Fitting a helical minibinder to the proteolytic domain of an archaeal Lon protease

This site posed a problem of mixed chemistry. On the proteolytic domain of Lon from Methanothermobacter thermautotrophicus, leucines and isoleucines lay beside glutamates, a lysine and exposed backbone, so a binder had to cover nonpolar surface without stranding polar groups away from water. All structures and binding effects described here were computed, and none was measured.

The target sequence was: GGEVGRVNGLAIIGDRSGIILPIAAEAAPAQSKEEGRIIATGKLGEIAREAVQNVSALIKKYTGTDISNYDIHIQFLQAYDGVEGDSASVSVATAVISALEEIPVDQSVALTGSLSIRGDVLPVGGVTGKIEAAAEAGIRKVLIPASNMGDVMIEKKYEDMVEIVPVETLGDVLEHALIG

The 71-residue binder started as: MTMEERIEKLQRMTERERRATKSPSKIEQYDYLLLILKIFKRYVKAGAYTAGEADRLLRKYTRRFRRIKAQ

Backbone model:
């Protein structure tokens, strides 16, 4: 099914273990222009806040929305110690865009990637572990940076459990994740 | 006009303007809007929105089209 503002991100916990990292975003117009706030909770809140700020121009390009005119709330729905968050920026951007556009995200899709300010999806670590964790969680489709395809070394049992989709841009991500 | 027909009209207008412009920035913005409209139409067909919600969203997307065109 689909849920507005909710994305199944992928992260590495500890040394090599992949996990599903669910992210929720809510967006509402700020009471006054340019007084909108980004409110992010949990241990990964600062990472989420920085991710939205770093891609604010990209969000404006795609949605027409100046994020300073919105109150944006971001929550990581599970609390995991030791989660490395720099690979979550594509997931955070997708959740925020879904909330701003009011278009549901396909909950059978998971994704990982670092997002440049120009909208390129940059490579991240741990893609094999992330894909295998997604497969074990029943995810049907996993979006990974195209530049990481050479890093994929999943066990044969997972090859038929999940579709791996390489993505190069945020546009590619949105096409697969915003139920299309 | 049905909601679906209204969405299709905006899609055709956006496609026309996308083809007419040489601006890489406008082309990218139109391509994204076309993606959003494709998804929106699918959800309207599936009954995911009330009539009021669909109308509000369509007006939002129409304003975005006009803003891109005016750049």
């Amino acid at each position: 099914g689909g849920e507005v503002g909710r994305v199944n991100g992928l992260a590495i916990i500890g040394d090599r273990s992949g996990i599903i990292l669910p992210i929720a975003a809510e967006a509402a117009p700020a009471q006054s222009k340019e007084e909108g706030r980004i409110i992010a909770t949990g241990k990964l809140g600062e990472i989420a806040r920085e991710a939205v700020q770093n891609v604010s121009a990209l969000i404006k390009k795609y949605t027409g929305t100046d994020i300073s005119n919105y109150d944006i709330h971001i929550q990581f729905l599970q609390a995991y110690d030791g989660v490395e968050g720099d690979s979550a920026s594509v997931s955070v951007a997708t959740a925020v865009i879904s909330a701003l556009e009011e278009i549901p995200v396909d909950q059978s899709v998971a994704l990982t990637g670092s997002l440049s300010i120009r909208g390129d999806v940059l490579p991240v670590g741990g893609v094999t572990g992330k894909i295998e964790a997604a497969a074990e969680a029943g995810i049907r489709k996993v979006l990974i940076p195209a530049s990481n395809m050479g890093d994929v070394m999943i066990e044969k049992k997972y090859e038929d459990m999940v579709e791996i989709v390489p993505v190069e841009t945020l546009g590619d991500v949105l096409e697969h994740a915003l139920i299309g | 006009m049905t909601m679906e027909e209204r969405i299709e009209k905006l899609q055709r207008m956006t496609e026309r303007e996308r083809r007419a412009t040489k601006s890489p920035s406008k082309i990218e913005q139109y391509d994204y809007l076309l993606l959003i409209l494709k998804i929106f139409k699918r959800y309207v067909k599936a009954g995911a929105y009330t009539a009021g919600e669909a109308d509000r969203l369509l007006r939002k997307y129409t304003r975005r089209f006009r803003r891109i065109k005016a750049q």

In the starting model, binder helix 2 laid Y32, L35, I36, I39 and Y43 against the target, while helix 3 and the preceding loop made mostly polar contacts around target L100, E101 and E102. Each candidate carried one binder mutation and was compared with the parent sequence, meaning the best design up to that point.

Y49->F was predicted to make the binder no more or less sticky toward the target. The loop tyrosine had hydrogen-bonded to the backbone of target E102, whereas phenylalanine, lacking the hydroxyl, kept no regular contact. That bond was apparently worth little, and the parent sequence stayed.

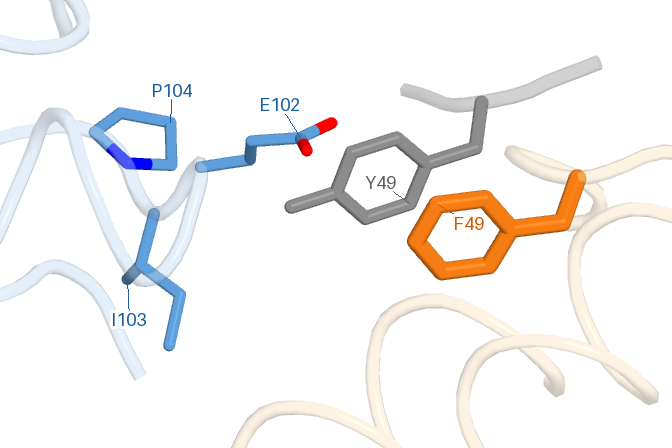
Y49->F near target E102, I103 and P104, with the old side chain in gray, the new one in orange and target residues in blue. Each close-up shows one of several predicted models, with close polar atoms joined by dashes; some don't hold up in repeat predictions, and the text doesn't count them.

The computed effect of I36->Y was to destabilize the complex. The helix 2 isoleucine had rested against target E101, and with tyrosine the binder could not be placed reliably. There were thus no new contacts to read, but the ring may have been too large for this spot. I36 was retained.

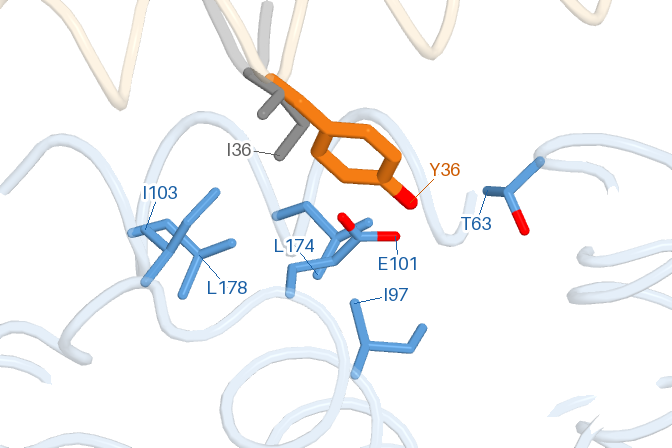
I36->Y with target T63, I97, E101, I103, L174 and L178.

Set against the parent sequence, the Y32->M candidate showed inferior predicted binding. The helix 2 tyrosine had touched target Y62, T63, E101 and L174 and hydrogen-bonded to E101. Methionine gave no trustworthy binding geometry and was dropped. It lacks both ring and hydroxyl, so this result alone could not say which mattered.

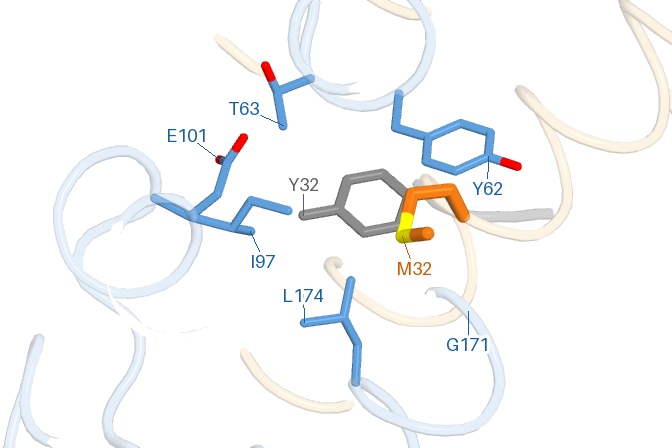
Y32->M with target Y62, T63, I97, E101, G171 and L174.

R67->K left the binder about as sticky as before in the model. Either side chain only grazed target G64 from the end of helix 3. Binder E28 gained contact with target Y62, and binder R42 a hydrogen bond to the backbone of target G180, but these brought no net benefit, and the mutation was not kept.

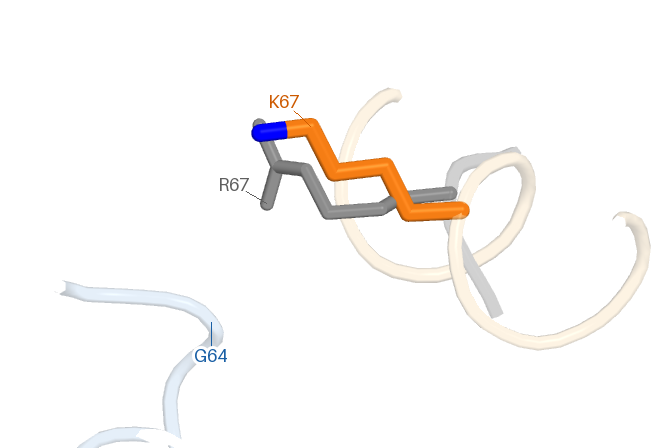
R67->K beside target G64.

With R67->Y, the predicted stability of the complex was essentially unchanged. Tyrosine gave up the glancing contact with target G64, and binder R64 lost its hydrogen bond to the backbone of target T63. Since arginine, lysine and tyrosine served about equally, position 67 seemed peripheral. The arginine stayed.

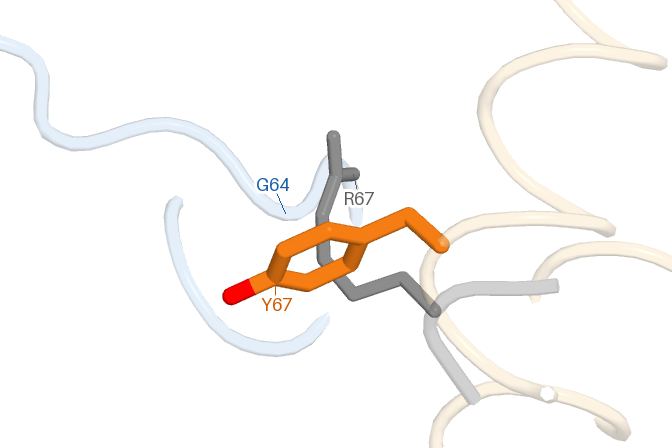
R67->Y beside target G64.

The K60->Y candidate was predicted to bind far more weakly than the parent sequence. From helix 3, lysine had hydrogen-bonded to the backbone of target L100, while the tyrosine variant yielded no dependable model of the complex. A flexible, cationic side chain plausibly suited the backbone carbonyl and neighboring glutamates much better than a rigid, neutral ring. K60 was retained.

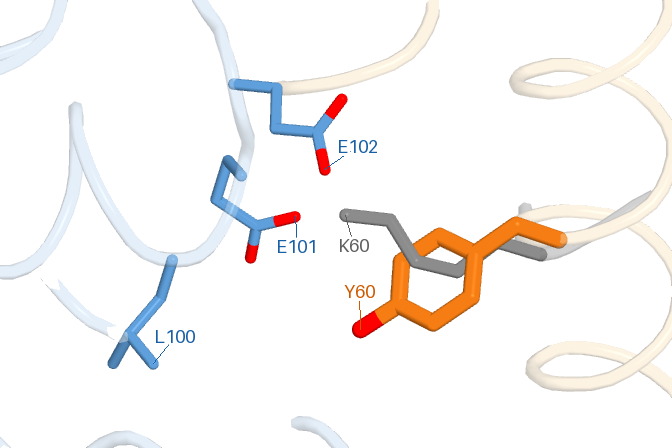
K60->Y with target L100, E101 and E102.

E28->Q made no appreciable difference to predicted stickiness. The helix 2 glutamate had lain against target K61 and formed a salt bridge with it. Glutamine hydrogen-bonded to the same lysine and also touched Y62, while binder Y43 lost its packing with target I179. A neutral polar partner seemed able to stand in for the charge, but the parent sequence was not replaced.

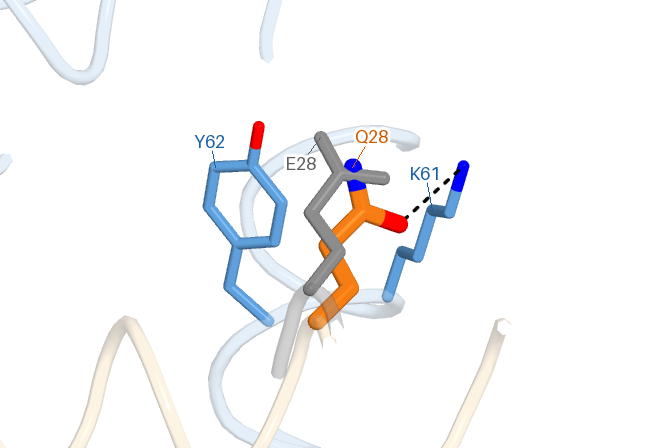
E28->Q with target K61 and Y62.

The predicted outcome of L33->Q was a large stabilization of the complex. Neither residue at this helix 2 position made persistent contact with the target, so the effect was presumably indirect. Binder Y32 gained contact with target I97, and binder I39 with G180. Meanwhile Y43 lost its packing with target I179, L57 its contact with E102, and Y61 its hydrogen bond to the E101 backbone. These exchanges did not explain so large a gain, although glutamine may have altered how the binder's helices sat together. This candidate became the parent sequence.

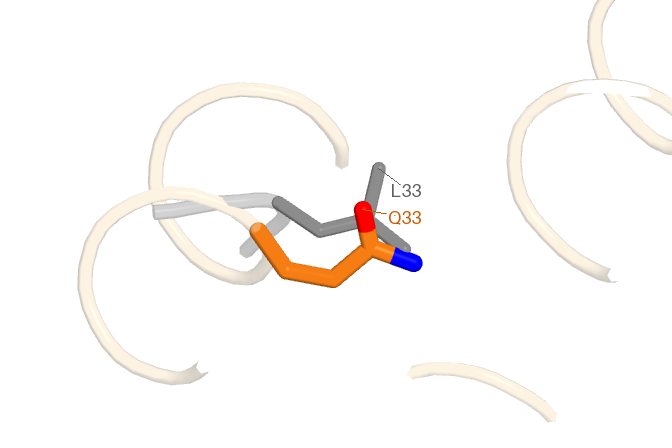
L33->Q, with no target residue near enough to be drawn.

Compared with that parent sequence, the K9->A candidate was indistinguishable in predicted binding. Position 9 lay on helix 1, and neither lysine nor alanine engaged the target, which fitted the lack of effect. The mutation was not carried forward.

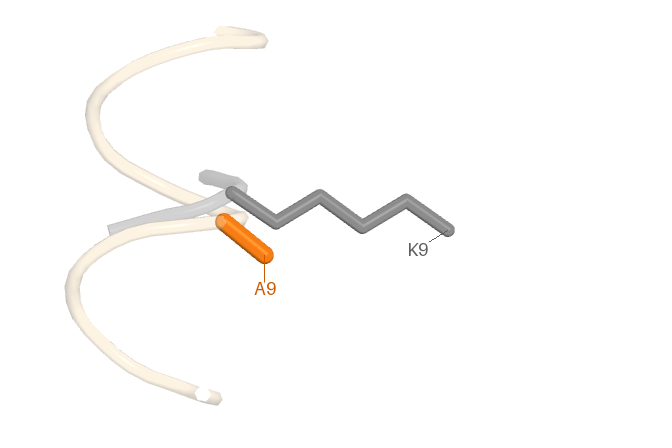
K9->A, with no target residue within drawing range.

E28->I rendered the binder less sticky in the calculations. Isoleucine touched target K61 and Y62, as glutamine had, but offered neither a salt bridge nor a hydrogen bond. Taken together, the variants suggested that K61 needed a polar partner, charged or not, and that nonpolar contact was a poor substitute. E28 stayed.

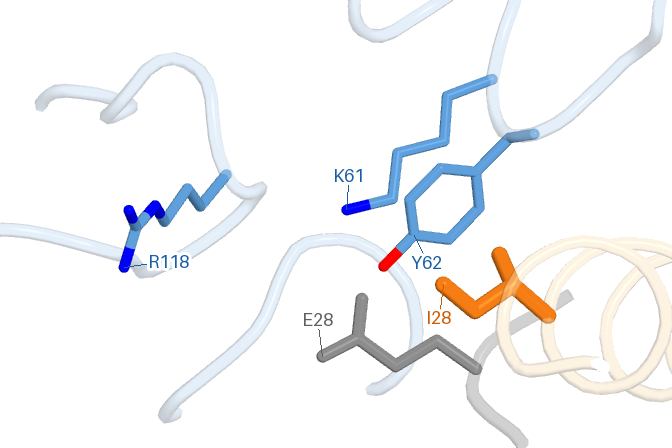
E28->I with target K61, Y62 and R118.

In the model, Y43->A greatly stabilized the complex. The tyrosine, late in helix 2, had leaned on target P104 and hydrogen-bonded to the I179 backbone, whereas alanine merely brushed I179 and G180. Elsewhere on the helix, L35 gained contact with target G171, I39 with L174, and K38 formed a salt bridge with E175. Binder Q29 lost contact with target K61, and Y32 with I97 and L174. The likely reading was that the bulky ring, despite its own contacts, had kept helix 2 from settling against the target's C-terminal helix. The parent sequence now carried L33->Q + Y43->A.

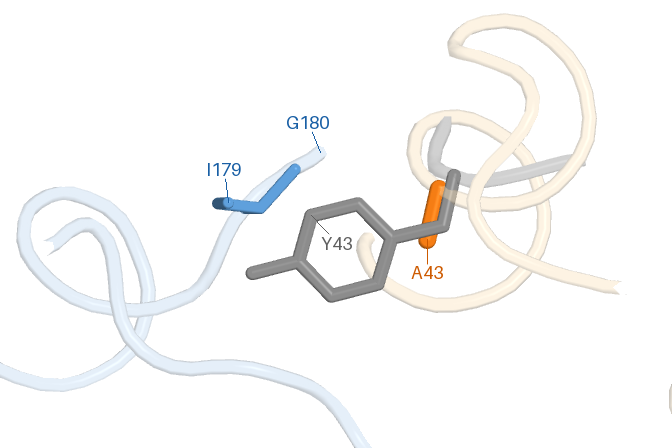
Y43->A near target I179 and G180, with the old binder laid onto the new pose.

The R64->H candidate proved inferior to this parent sequence in predicted binding. Arginine on helix 3 had formed a salt bridge with target E101. Histidine instead touched T63 and hydrogen-bonded to its backbone. Being shorter and mostly neutral, it probably left the E101 carboxylate less well compensated, and it was not adopted.

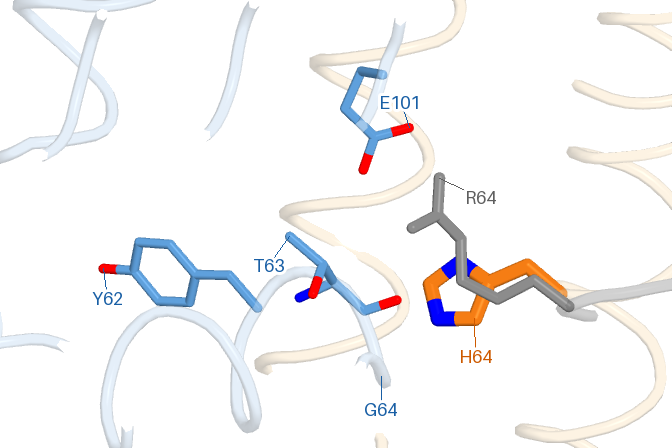
R64->H with target Y62, T63, G64 and E101.

L35->Y was predicted to make the binder much less sticky. Leucine had sat against target G171 and L174, while tyrosine hydrogen-bonded to the G171 backbone and lay against E175. Binder Y49 gained contact with target P104, but I39 lost L174, and R42 lost its hydrogen bond to the E175 backbone. The larger ring seemed to pry helix 2 off the nonpolar surface, a cost its new hydrogen bond could not repay. L35 was retained.

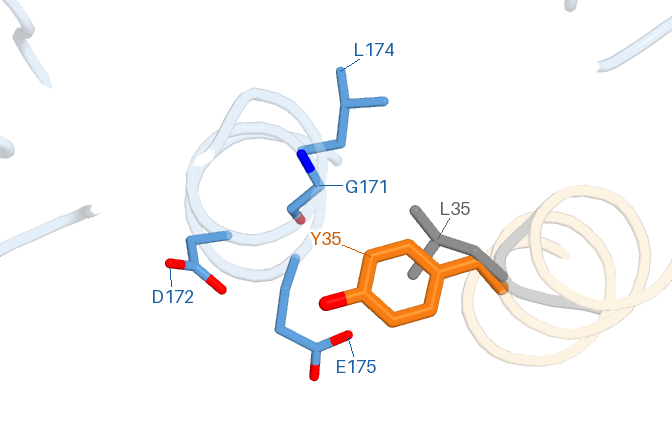
L35->Y with target G171, D172, L174 and E175.

The computed effect of Y30->F on the stability of the complex was negligible. Although on helix 2, neither ring made lasting contact with the target, so removing the hydroxyl had no interface bond to disturb. The parent sequence stayed.

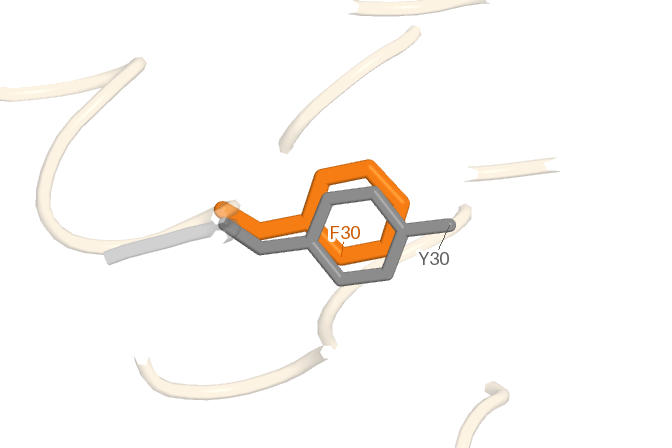
Y30->F, with no target residue close enough to show.

Against the parent sequence, the Y32->L candidate had far inferior predicted binding. Tyrosine had contacted target Y62, T63 and E101, with a hydrogen bond to E101, but leucine touched only K61 and Y62. Binder L35 lost target L174, I36 lost E101, and K60 lost its salt bridge with E102. New hydrogen bonds from Y61 to target E101 and from R64 to the T63 backbone, plus a contact between A48 and target P104, did not compensate. Hydrophobicity alone was evidently not enough, and leucine was dropped.

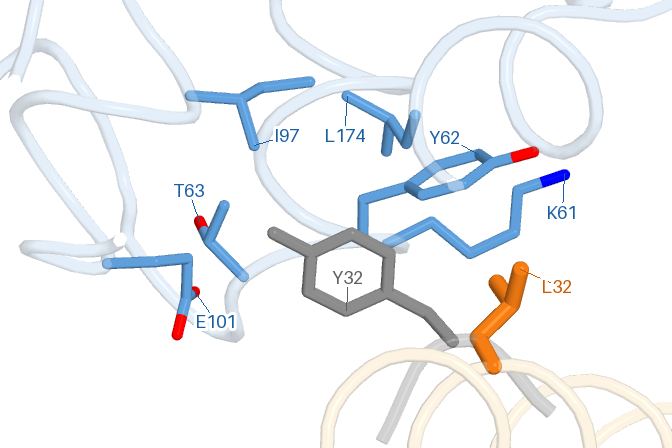
Y32->L with target K61, Y62, T63, I97, E101 and L174.

Y32->H left the binder less sticky, as modelled. Like leucine, histidine touched target K61 and Y62 and gave up T63 and E101. Again binder L35 lost L174 and K60 its salt bridge with E102, while contacts appeared between L35 and target Y62, I39 and E175, and A48 and P104. A smaller, more polar ring apparently could not fill the tyrosine's place, and Y32 stayed.

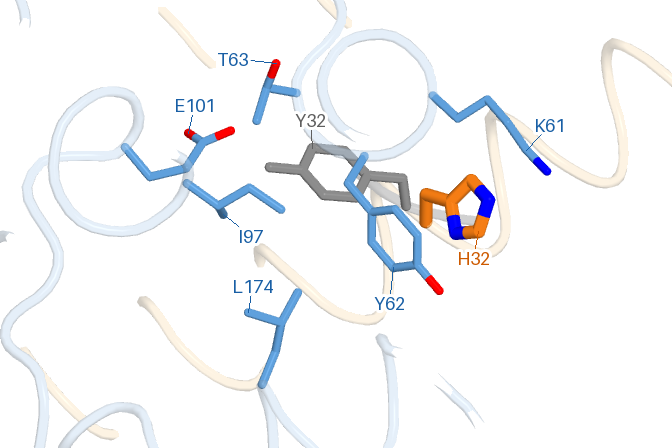
Y32->H with target K61, Y62, T63, I97, E101 and L174.

Y32->F was predicted to leave the complex about as stable as before. Phenylalanine lost the contact and hydrogen bond with target E101, but kept Y62 and T63 and reached L174. With methionine, leucine and histidine all faring worse, the six-membered aromatic ring appeared to be what counted, and the hydroxyl seemed dispensable. The parent sequence was kept.

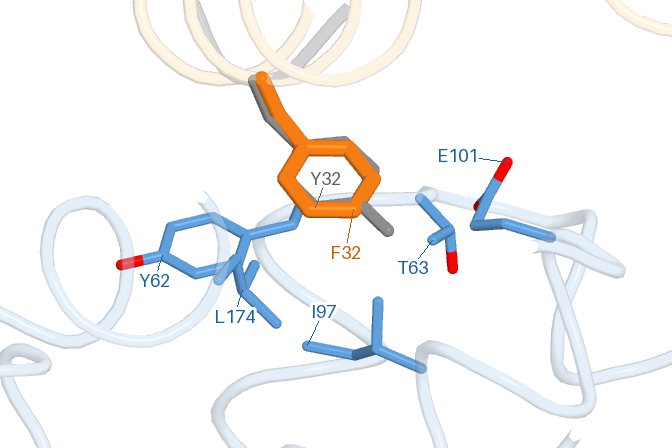
Y32->F with target Y62, T63, I97, E101 and L174.

The best design overall was therefore L33->Q + Y43->A, with a confidently modelled interface and far better predicted binding than the start.

Its sequence was: MTMEERIEKLQRMTERERRATKSPSKIEQYDYQLLILKIFKRAVKAGAYTAGEADRLLRKYTRRFRRIKAQ

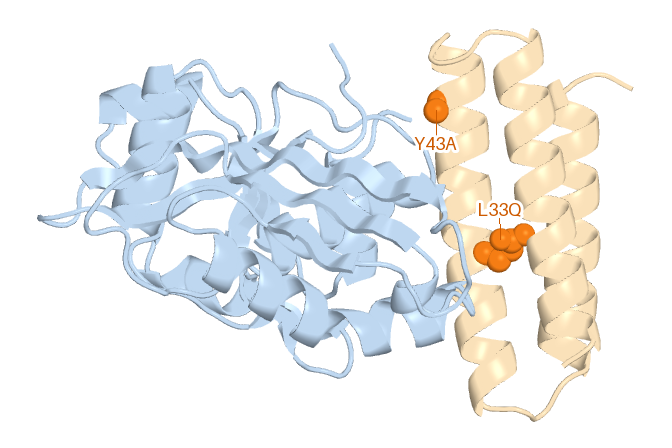
The final complex, with the target in pale blue, the binder in pale orange and the side chains that differ from the start as orange spheres.

For this target, the predictions favored a closely seated helix 2, with tyrosine or phenylalanine at binder position 32 against target Y62 and T63, and aliphatic residues at 35 and 36 against G171, L174 and E101. Binder I39, never varied, covered target I103, L174 and L178. Alanine was preferred to tyrosine at 43, and glutamine to leucine at 33, the latter for reasons that remained unclear.

Around that core, the predictions favored glutamate or glutamine at binder position 28 for target K61, lysine at 60 for the L100 backbone and E102, and arginine at 64 for E101. Binder K38, R42 and R56 added salt bridges to target E175 and E102, though their worth went untested. Positions 9, 30, 49 and 67 tolerated what was tried. The changes to avoid, by these predictions, were tyrosine at 35, 36 or 60, loss of the six-membered ring at 32, a nonpolar residue at 28, and trading the arginine at 64 for histidine.